Student: A phenylalanine sits on a loop of the target, a TfoX N-terminal domain-containing protein, and an antibody Fv meets both its ring and its backbone.

The target sequence is: MAYDEELADRVRALLEDEPGWAEKKMFGRLVFLLDGNMAVGVSGEALMVRLPADEGEDALAEPGARPADMAGRPMKGWLLVDPPGLEKAEDLRRWVGRGAAFARTFPPK

The starting Fv is: VH: QVQLVQSGAEVKKPGASVKVSCKAFGYIFDYHMHHWVRQAPGQGLEWVGWIFAEFDVIKYAQKFQGRVTMTRDTSISTAYMELSRLRSDDTAVYYCARNDGEHKEFSMDVWGQGTMVTVSS VL: DIQMTQSPSSVSASVGDRVTIACRASQDISNYLNWYQQRPGKAPQLLIYAADKLQSGVPSRFSGSGSGTDFTLTINSLQPEDFATYYCQQSKDYPLTFGGGTKLEIK

Modelled complex:
Amino acid sequence: MAYDEELADRVRALLEDEPGWAEKKMFGRLVFLLDGNMAVGVSGEALMVRLPADEGEDALAEPGARPADMAGRPMKGWLLVDPPGLEKAEDLRRWVGRGAAFARTFPPK
Amino acid sequence: QVQLVQSGAEVKKPGASVKVSCKAFGYIFDYHMHHWVRQAPGQGLEWVGWIFAEFDVIKYAQKFQGRVTMTRDTSISTAYMELSRLRSDDTAVYYCARNDGEHKEFSMDVWGQGTMVTVSS
Amino acid sequence: DIQMTQSPSSVSASVGDRVTIACRASQDISNYLNWYQQRPGKAPQLLIYAADKLQSGVPSRFSGSGSGTDFTLTINSLQPEDFATYYCQQSKDYPLTFGGGTKLEIK
């Protein structure tokens, strides 16, 4: 599975100044890490975001948001945001910011 | 330096359960998929399933559905496979293997040494 | 399930020989095919992934070819350490399946 490189470039621009940032290809996705913890990723044309469980359930009602899956299996705690939810730069910034904030709650890896 | 180390051999009676462990060294366990593959004495290889630790996503071969449980403990970089209601044809060496996730999806690039499970009455 | 058929089931060859091992899939698997070597009493080791790509650290005398349903592993200039059983494995669809193996014996 390929990932949209223009979306990846937009996400990278939001994270490249964060301490401890890195990127890594995983199973056809591009994943962005903060101190070794996954913050967000790009899967196809969608943004992958991990949020706290209660925040994630509320987020599924937002434009473009849907549950994430891997090989048809639910990825608990993760959601995908399709392009309608990413049209505005501030929407992408908000989603990436939420994923980054959650990643920072874990110890460095 | 990258390696997988499995728990020791087990001898079990029919109807019992066995739990095999697989500890990872030299890489970030959380970001890899780990397979379990078994091999009956003198026979070929049979895929049992995989677990991806970070996402807690599991896939079992249908043949084992209902009898196998795969778990992991990321704090000690260890995967587990438990097989219940054992029968004599479950006698096999059970391997864990790391999936190479970067460039070669579903290829198993690092293998544990294997755990012999013998089921006899 | 995708069935993987290897031939021959065993082969005897001498050091220095060229050996070919065939693997056939029951349906098109594109290039989603891997080859493993298993020496007696040891775990399998990855040799070839994606049909024709050599795993790091594997000697260049090993090569893979094929696509679709018919695949070949070739060992050029057979060495004593190549005495082993070889398995193909498809990664196109679940369950992941292995060929029955080809045992390579040194004459």

What surrounds that phenylalanine?

Tutor: That is target F27, in a site rich in methionines, including M26, M38 and M70, with basic residues such as R73 and K109 nearby. Every structure and binding outcome here comes from prediction, and none from measurement. HC and LC mark the antibody's heavy and light chains, each numbered sequentially.

Student: The first round is HC Y31D. This CDR-H1 tyrosine lies against target M26, L33, G36 and M38 and hydrogen-bonds to the G36 backbone. Is the variant predicted to bind less well than the start?

Tutor: Yes, less well, so the start stays. The variant cannot be placed reliably on the target. Aspartate probably suffers from being short and charged where a ring covered a nonpolar patch.

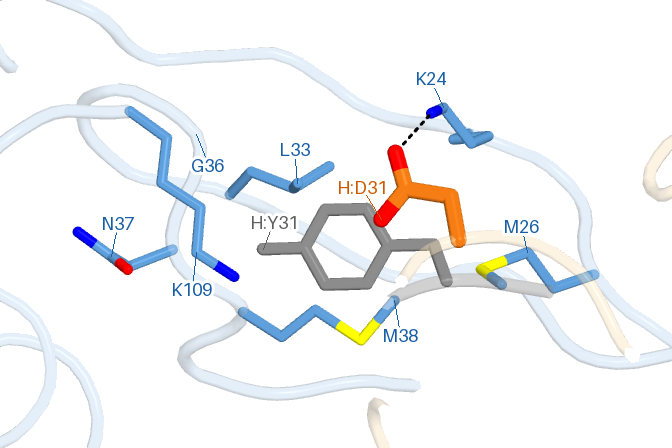
HC Y31D near target M26, L33, G36 and M38, with the old side chain gray, the new one orange and target residues blue. Here and below, any dashes link polar atoms that lie close in one sampled model; the description keeps to bonds found in a majority of the models.

Student: Next come HC M33I and LC S91V together. The methionine touches target F27, while the CDR-L3 serine has no consistent contact. Predicted gain, loss or no change?

Tutor: Gain, and both carry forward. HC I33 reaches target M70 as well as F27, while LC V91 stays off the target. HC D56 picks up target K76, and HC E54 loses a salt bridge to target R50. The branched isoleucine may fit better, but neither change can be credited alone.

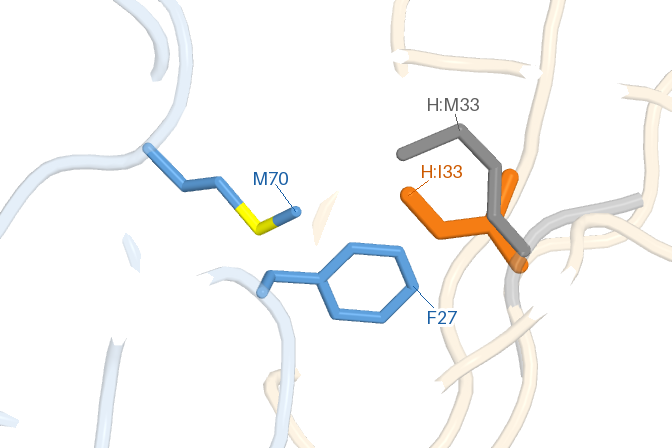
HC M33I beside target F27 and M70.

Student: HC K104, in CDR-H3, only grazes target F27. Is modelled binding gained or reduced with HC K104L?

Tutor: Reduced, so lysine stays. The leucine does settle against target F27, but HC Y31, F55 and D56 lose touch with target K24, M48 and K76, respectively. A new hydrophobic contact seems to come at the cost of the fit elsewhere.

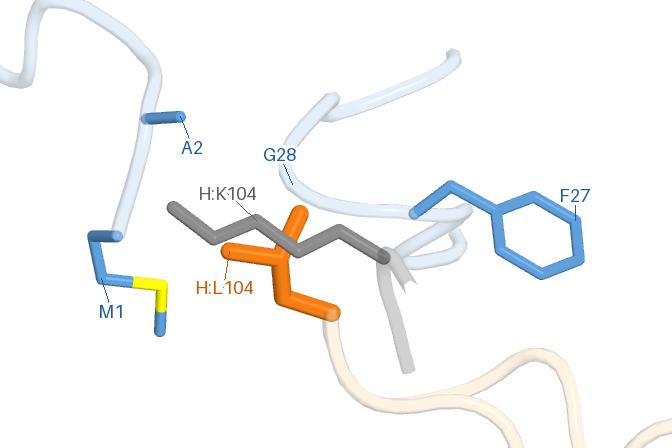
HC K104L with target M1, A2, F27 and G28.

Student: HC D56, in CDR-H2, rests against target K76. Does HC D56A improve predicted binding?

Tutor: No, it is far worse, and aspartate is kept. Alanine makes no lasting contact, though HC E54 regains its salt bridge with target R50. Aspartate may complement the basic surroundings or support the loop's shape, but the lost contact hardly explains so large a drop.

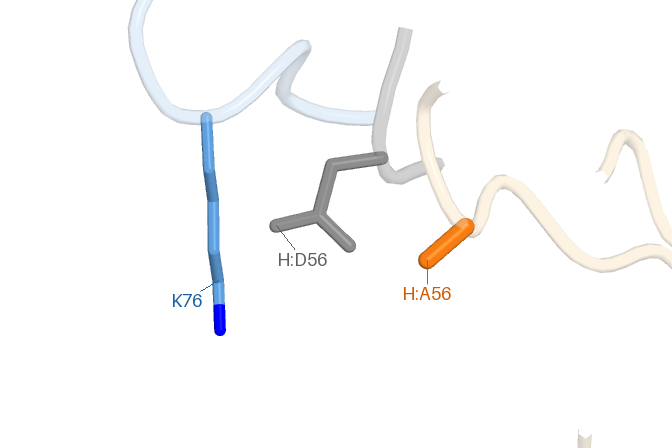
HC D56A beside target K76.

Student: LC Y94, in CDR-L3, touches target A71. Is binding expected to be better after LC Y94F, or not?

Tutor: Not better; it is about the same, so tyrosine remains. Phenylalanine meets target A71 too, which suggests that the hydroxyl adds little.

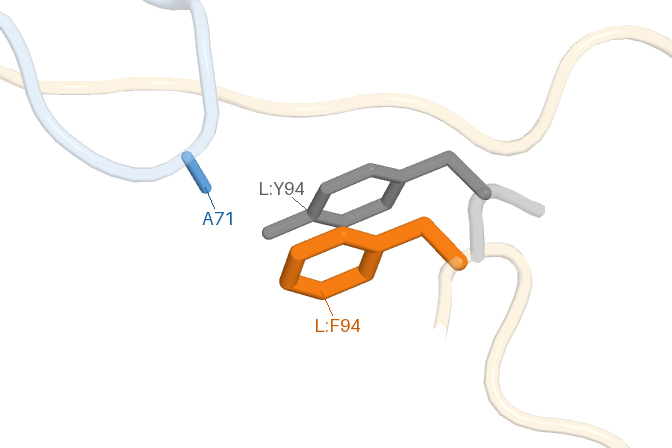
LC Y94F beside target A71.

Student: HC Y31 now covers target K24, M26, L33 and M38, still bonding to the G36 backbone. Is HC Y31R predicted to bind less well than the best design so far?

Tutor: Yes, less well, and it is dropped. Arginine keeps the hydrogen bond and the contact with target M26 but gives up the rest. With both aspartate and arginine faring worse, this patch appears to prefer a broad aromatic ring to a charge of either sign.

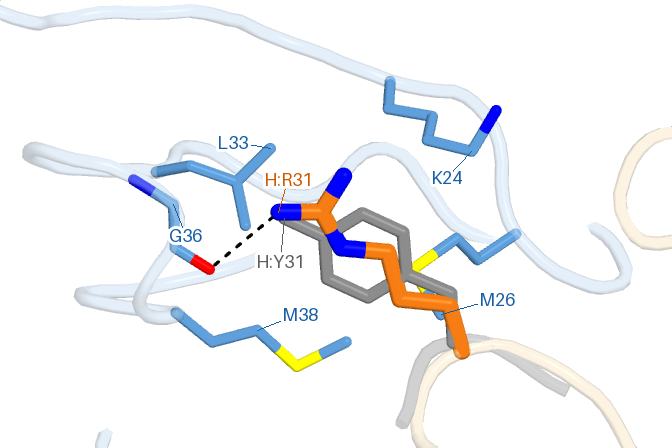
HC Y31R among target K24, M26, L33, G36 and M38.

Student: HC E54, in CDR-H2, touches target M38, hydrogen-bonds to its backbone and forms a salt bridge with target K109. Computed gain, loss or no change from HC E54R?

Tutor: A large loss, so glutamate stays. No trustworthy bound arrangement emerges. The likely trouble is a longer, positive side chain facing target K109 and R50, where an acid was well matched.

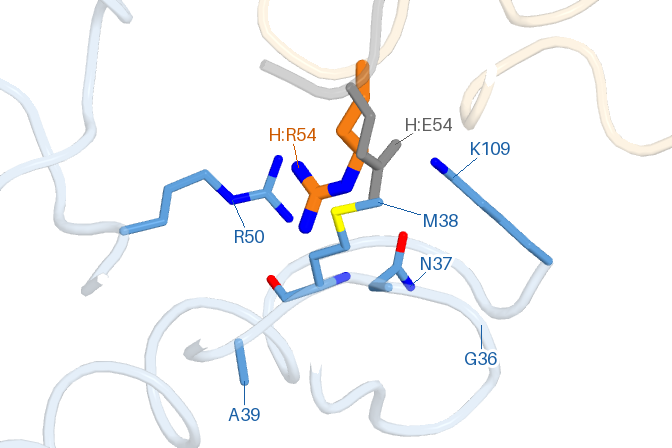
HC E54R, with the variant laid onto the earlier design's pose, near target M38, R50 and K109.

Student: Back to HC K104 and its glancing contact with target F27. Is predicted binding gained or reduced with HC K104D?

Tutor: Neither; it is roughly unchanged, and lysine is retained. Aspartate has no stable partner, while contacts elsewhere shift both ways: target K109, for instance, loses HC E54 and gains HC Y31. Considering leucine too, this position seems to suit a polar residue without needing a positive charge.

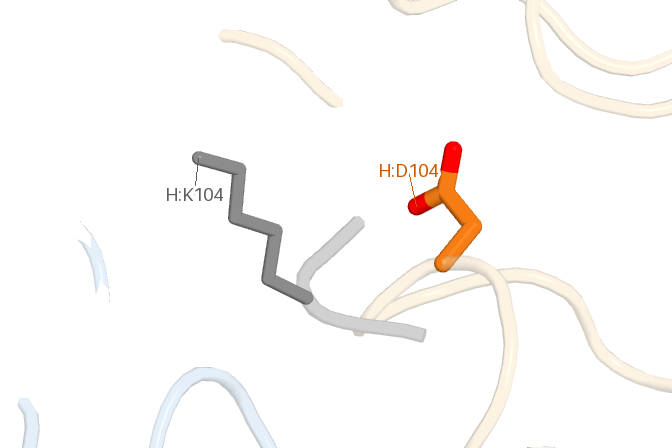
HC K104D, with the old binder laid onto the new pose and no target residue close enough to draw.

Student: HC S107, in CDR-H3, makes no regular contact with the target. Does HC S107V improve modelled binding?

Tutor: Yes, it goes up, and valine joins the best design so far. It stays off the target too, but neighboring HC F106 now meets target F27, which HC F52 releases. Valine may bias the loop's shape. HC F55 also loses target M70, and HC D56 loses target K76, so that contact is unlikely to be the whole reason the aspartate matters.

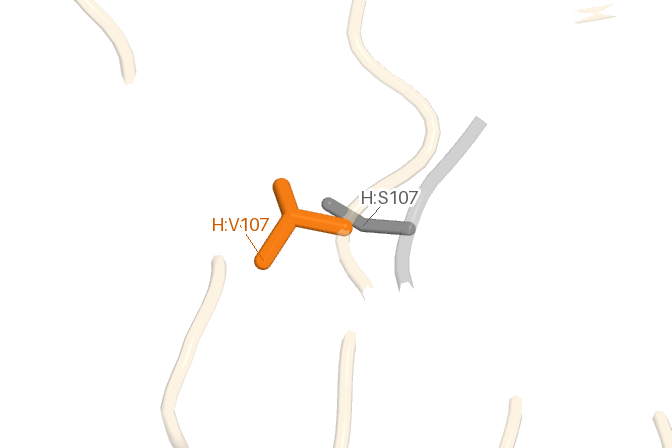
HC S107V, with no target residue near enough to show.

Student: HC M108, next along the loop, also lacks a steady target partner. Is computed binding better after HC M108I, or not?

Tutor: Not better; it is much the same, and methionine stays. Isoleucine adds no contact and the interface holds, as seems reasonable for a swap between nonpolar residues that don't engage the target.

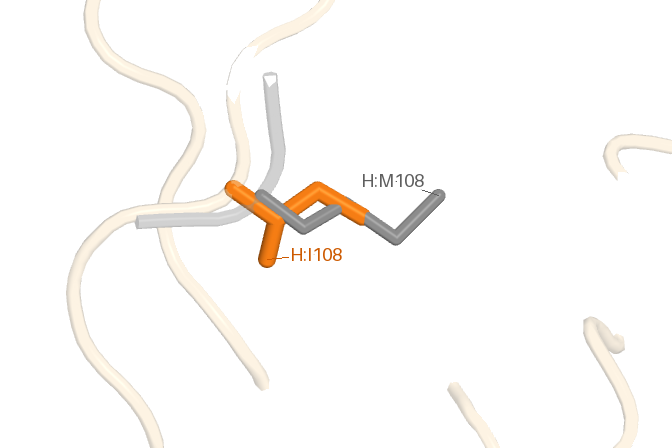
HC M108I, with no target residue within drawing range.

Student: HC I33 sits against target F27 and M70. Is HC I33Y expected to bind less well than the best design so far?

Tutor: Yes, less well, so isoleucine remains. Tyrosine keeps target F27 but loses M70, and HC W50 loses target M70 as well. Despite some contacts gained elsewhere, the ring is probably too bulky for a spot that accommodates methionine or isoleucine.

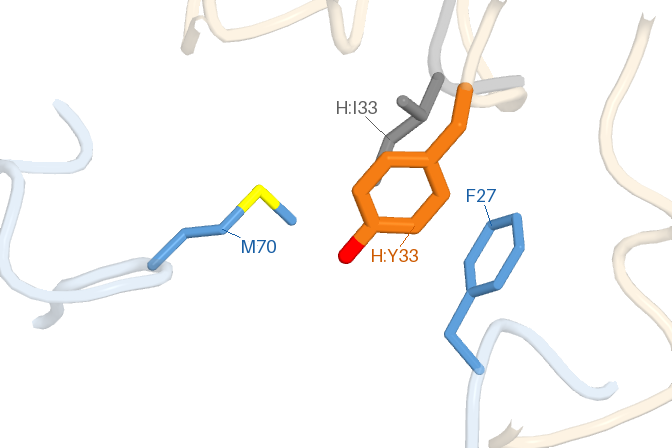
HC I33Y beside target F27 and M70.

Student: This round pairs HC G101W with HC E105Y in CDR-H3. The glycine hydrogen-bonds to target F27, backbone to backbone, and the glutamate just brushes that residue. Predicted gain, loss or no change?

Tutor: A large loss, and neither is kept. The complex has no dependable pose. Tryptophan may block the close backbone approach that glycine permits, but this round cannot separate the two changes.

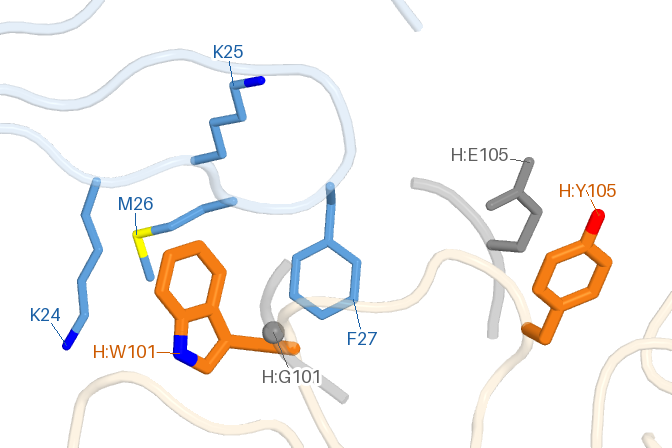
HC G101W and HC E105Y near target K24, K25, M26 and F27.

Student: What about changing only that glutamate, with its faint touch on target F27? Is modelled binding gained or reduced with HC E105F?

Tutor: Reduced, so glutamate stays. The ring finds no lasting partner. HC Y31 shifts from target K24 to M38 and HC F52 regains target F27, while HC W50 and F55 lose target A71 and R29, respectively. An aromatic here may unsettle the loop, so tyrosine could share the blame in the previous round.

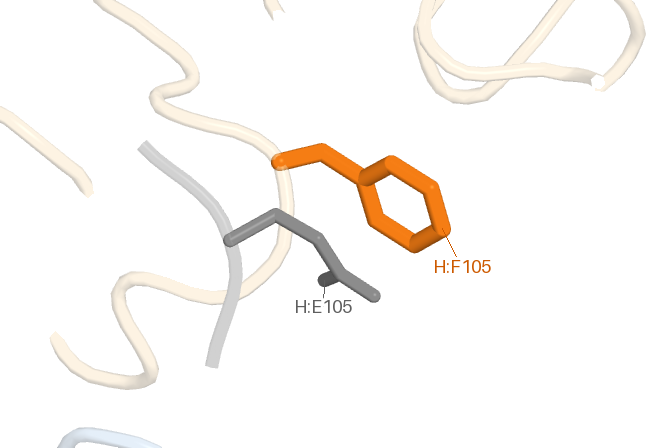
HC E105F, with no target residue close enough to appear.

Student: LC Y94 still leans on target A71. Does LC Y94S improve predicted binding?

Tutor: No, it stays about the same, and tyrosine is kept. Serine loses touch with target A71, as does HC W50. Since phenylalanine and serine are both tolerated, this contact probably contributes little.

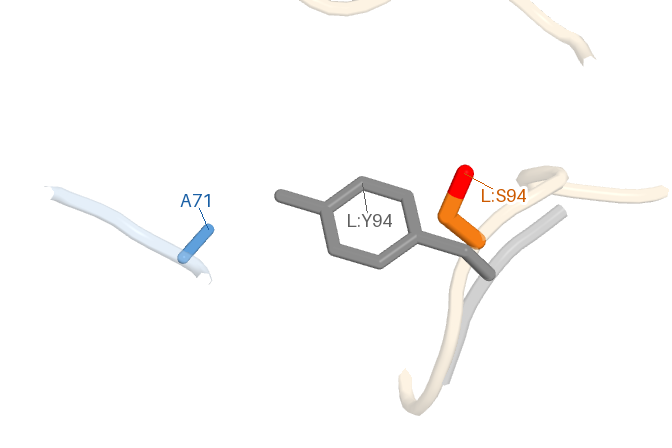
LC Y94S beside target A71.

Student: HC D100, in CDR-H3, has no persistent target contact. Is binding expected to be better after HC D100E, or not?

Tutor: Better, yes, and the change is kept. Glutamate doesn't engage the target either, but HC E102 gains a backbone hydrogen bond with target F27, and HC F52 returns to that residue. Meanwhile, target R73 loses its bond to the HC I58 backbone and ends up near the like-charged HC K59. The longer acid may reposition CDR-H3 well enough to outweigh those costs.

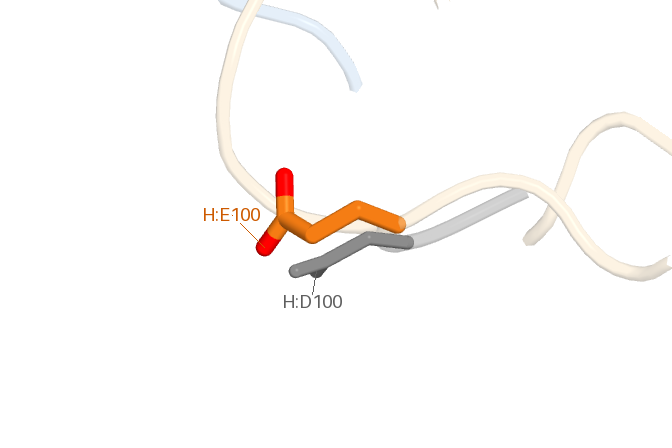
HC D100E, with no target residue near enough to draw.

Student: Which design comes out best overall?

Tutor: The one carrying HC M33I, HC D100E, HC S107V and LC S91V. It is predicted to bind far better than the start, with a confidently modelled interface.

Its sequence is: VH: QVQLVQSGAEVKKPGASVKVSCKAFGYIFDYHIHHWVRQAPGQGLEWVGWIFAEFDVIKYAQKFQGRVTMTRDTSISTAYMELSRLRSDDTAVYYCARNEGEHKEFVMDVWGQGTMVTVSS VL: DIQMTQSPSSVSASVGDRVTIACRASQDISNYLNWYQQRPGKAPQLLIYAADKLQSGVPSRFSGSGSGTDFTLTINSLQPEDFATYYCQQVKDYPLTFGGGTKLEIK

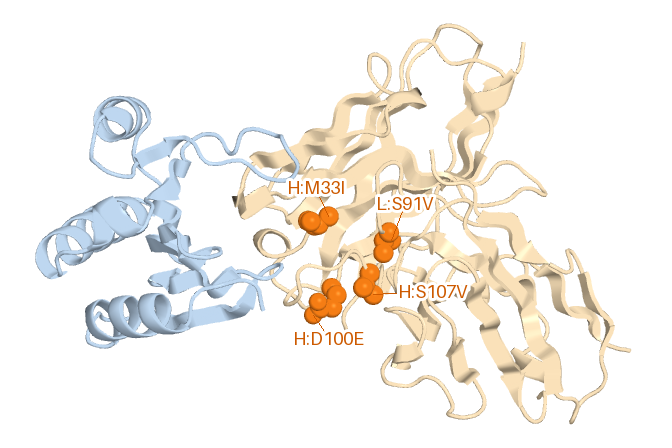
The whole final complex, with the target pale blue, the binder pale orange and side chains that differ from the start as orange spheres.

Student: So what does this target want from a binder?

Tutor: The predictions favor surrounding target F27. HC I33, F52, K104 and F106 lie against it, while HC G101 and E102 bond to its backbone. HC E100 and V107 appear to help indirectly, so residues without target contacts deserve attention.

They also favor aromatic rings over the methionine-rich surface: HC Y31 on target M26 and L33, HC W50 on target M70, and HC F55 among target M38, M48, M70, M75 and W78. For HC W50 and F55, that rests on modelled contacts alone. Acids are preferred at HC 54 and 56, and HC D30 pairs with target K109.

LC 94 is tolerant, and HC 104 accepts either charge. The predictions argue against a charge at HC 31, arginine at HC 54, alanine at HC 56, a large ring at HC 33, hydrophobic replacements at HC 104 or 105 and, less certainly, bulk at HC 101.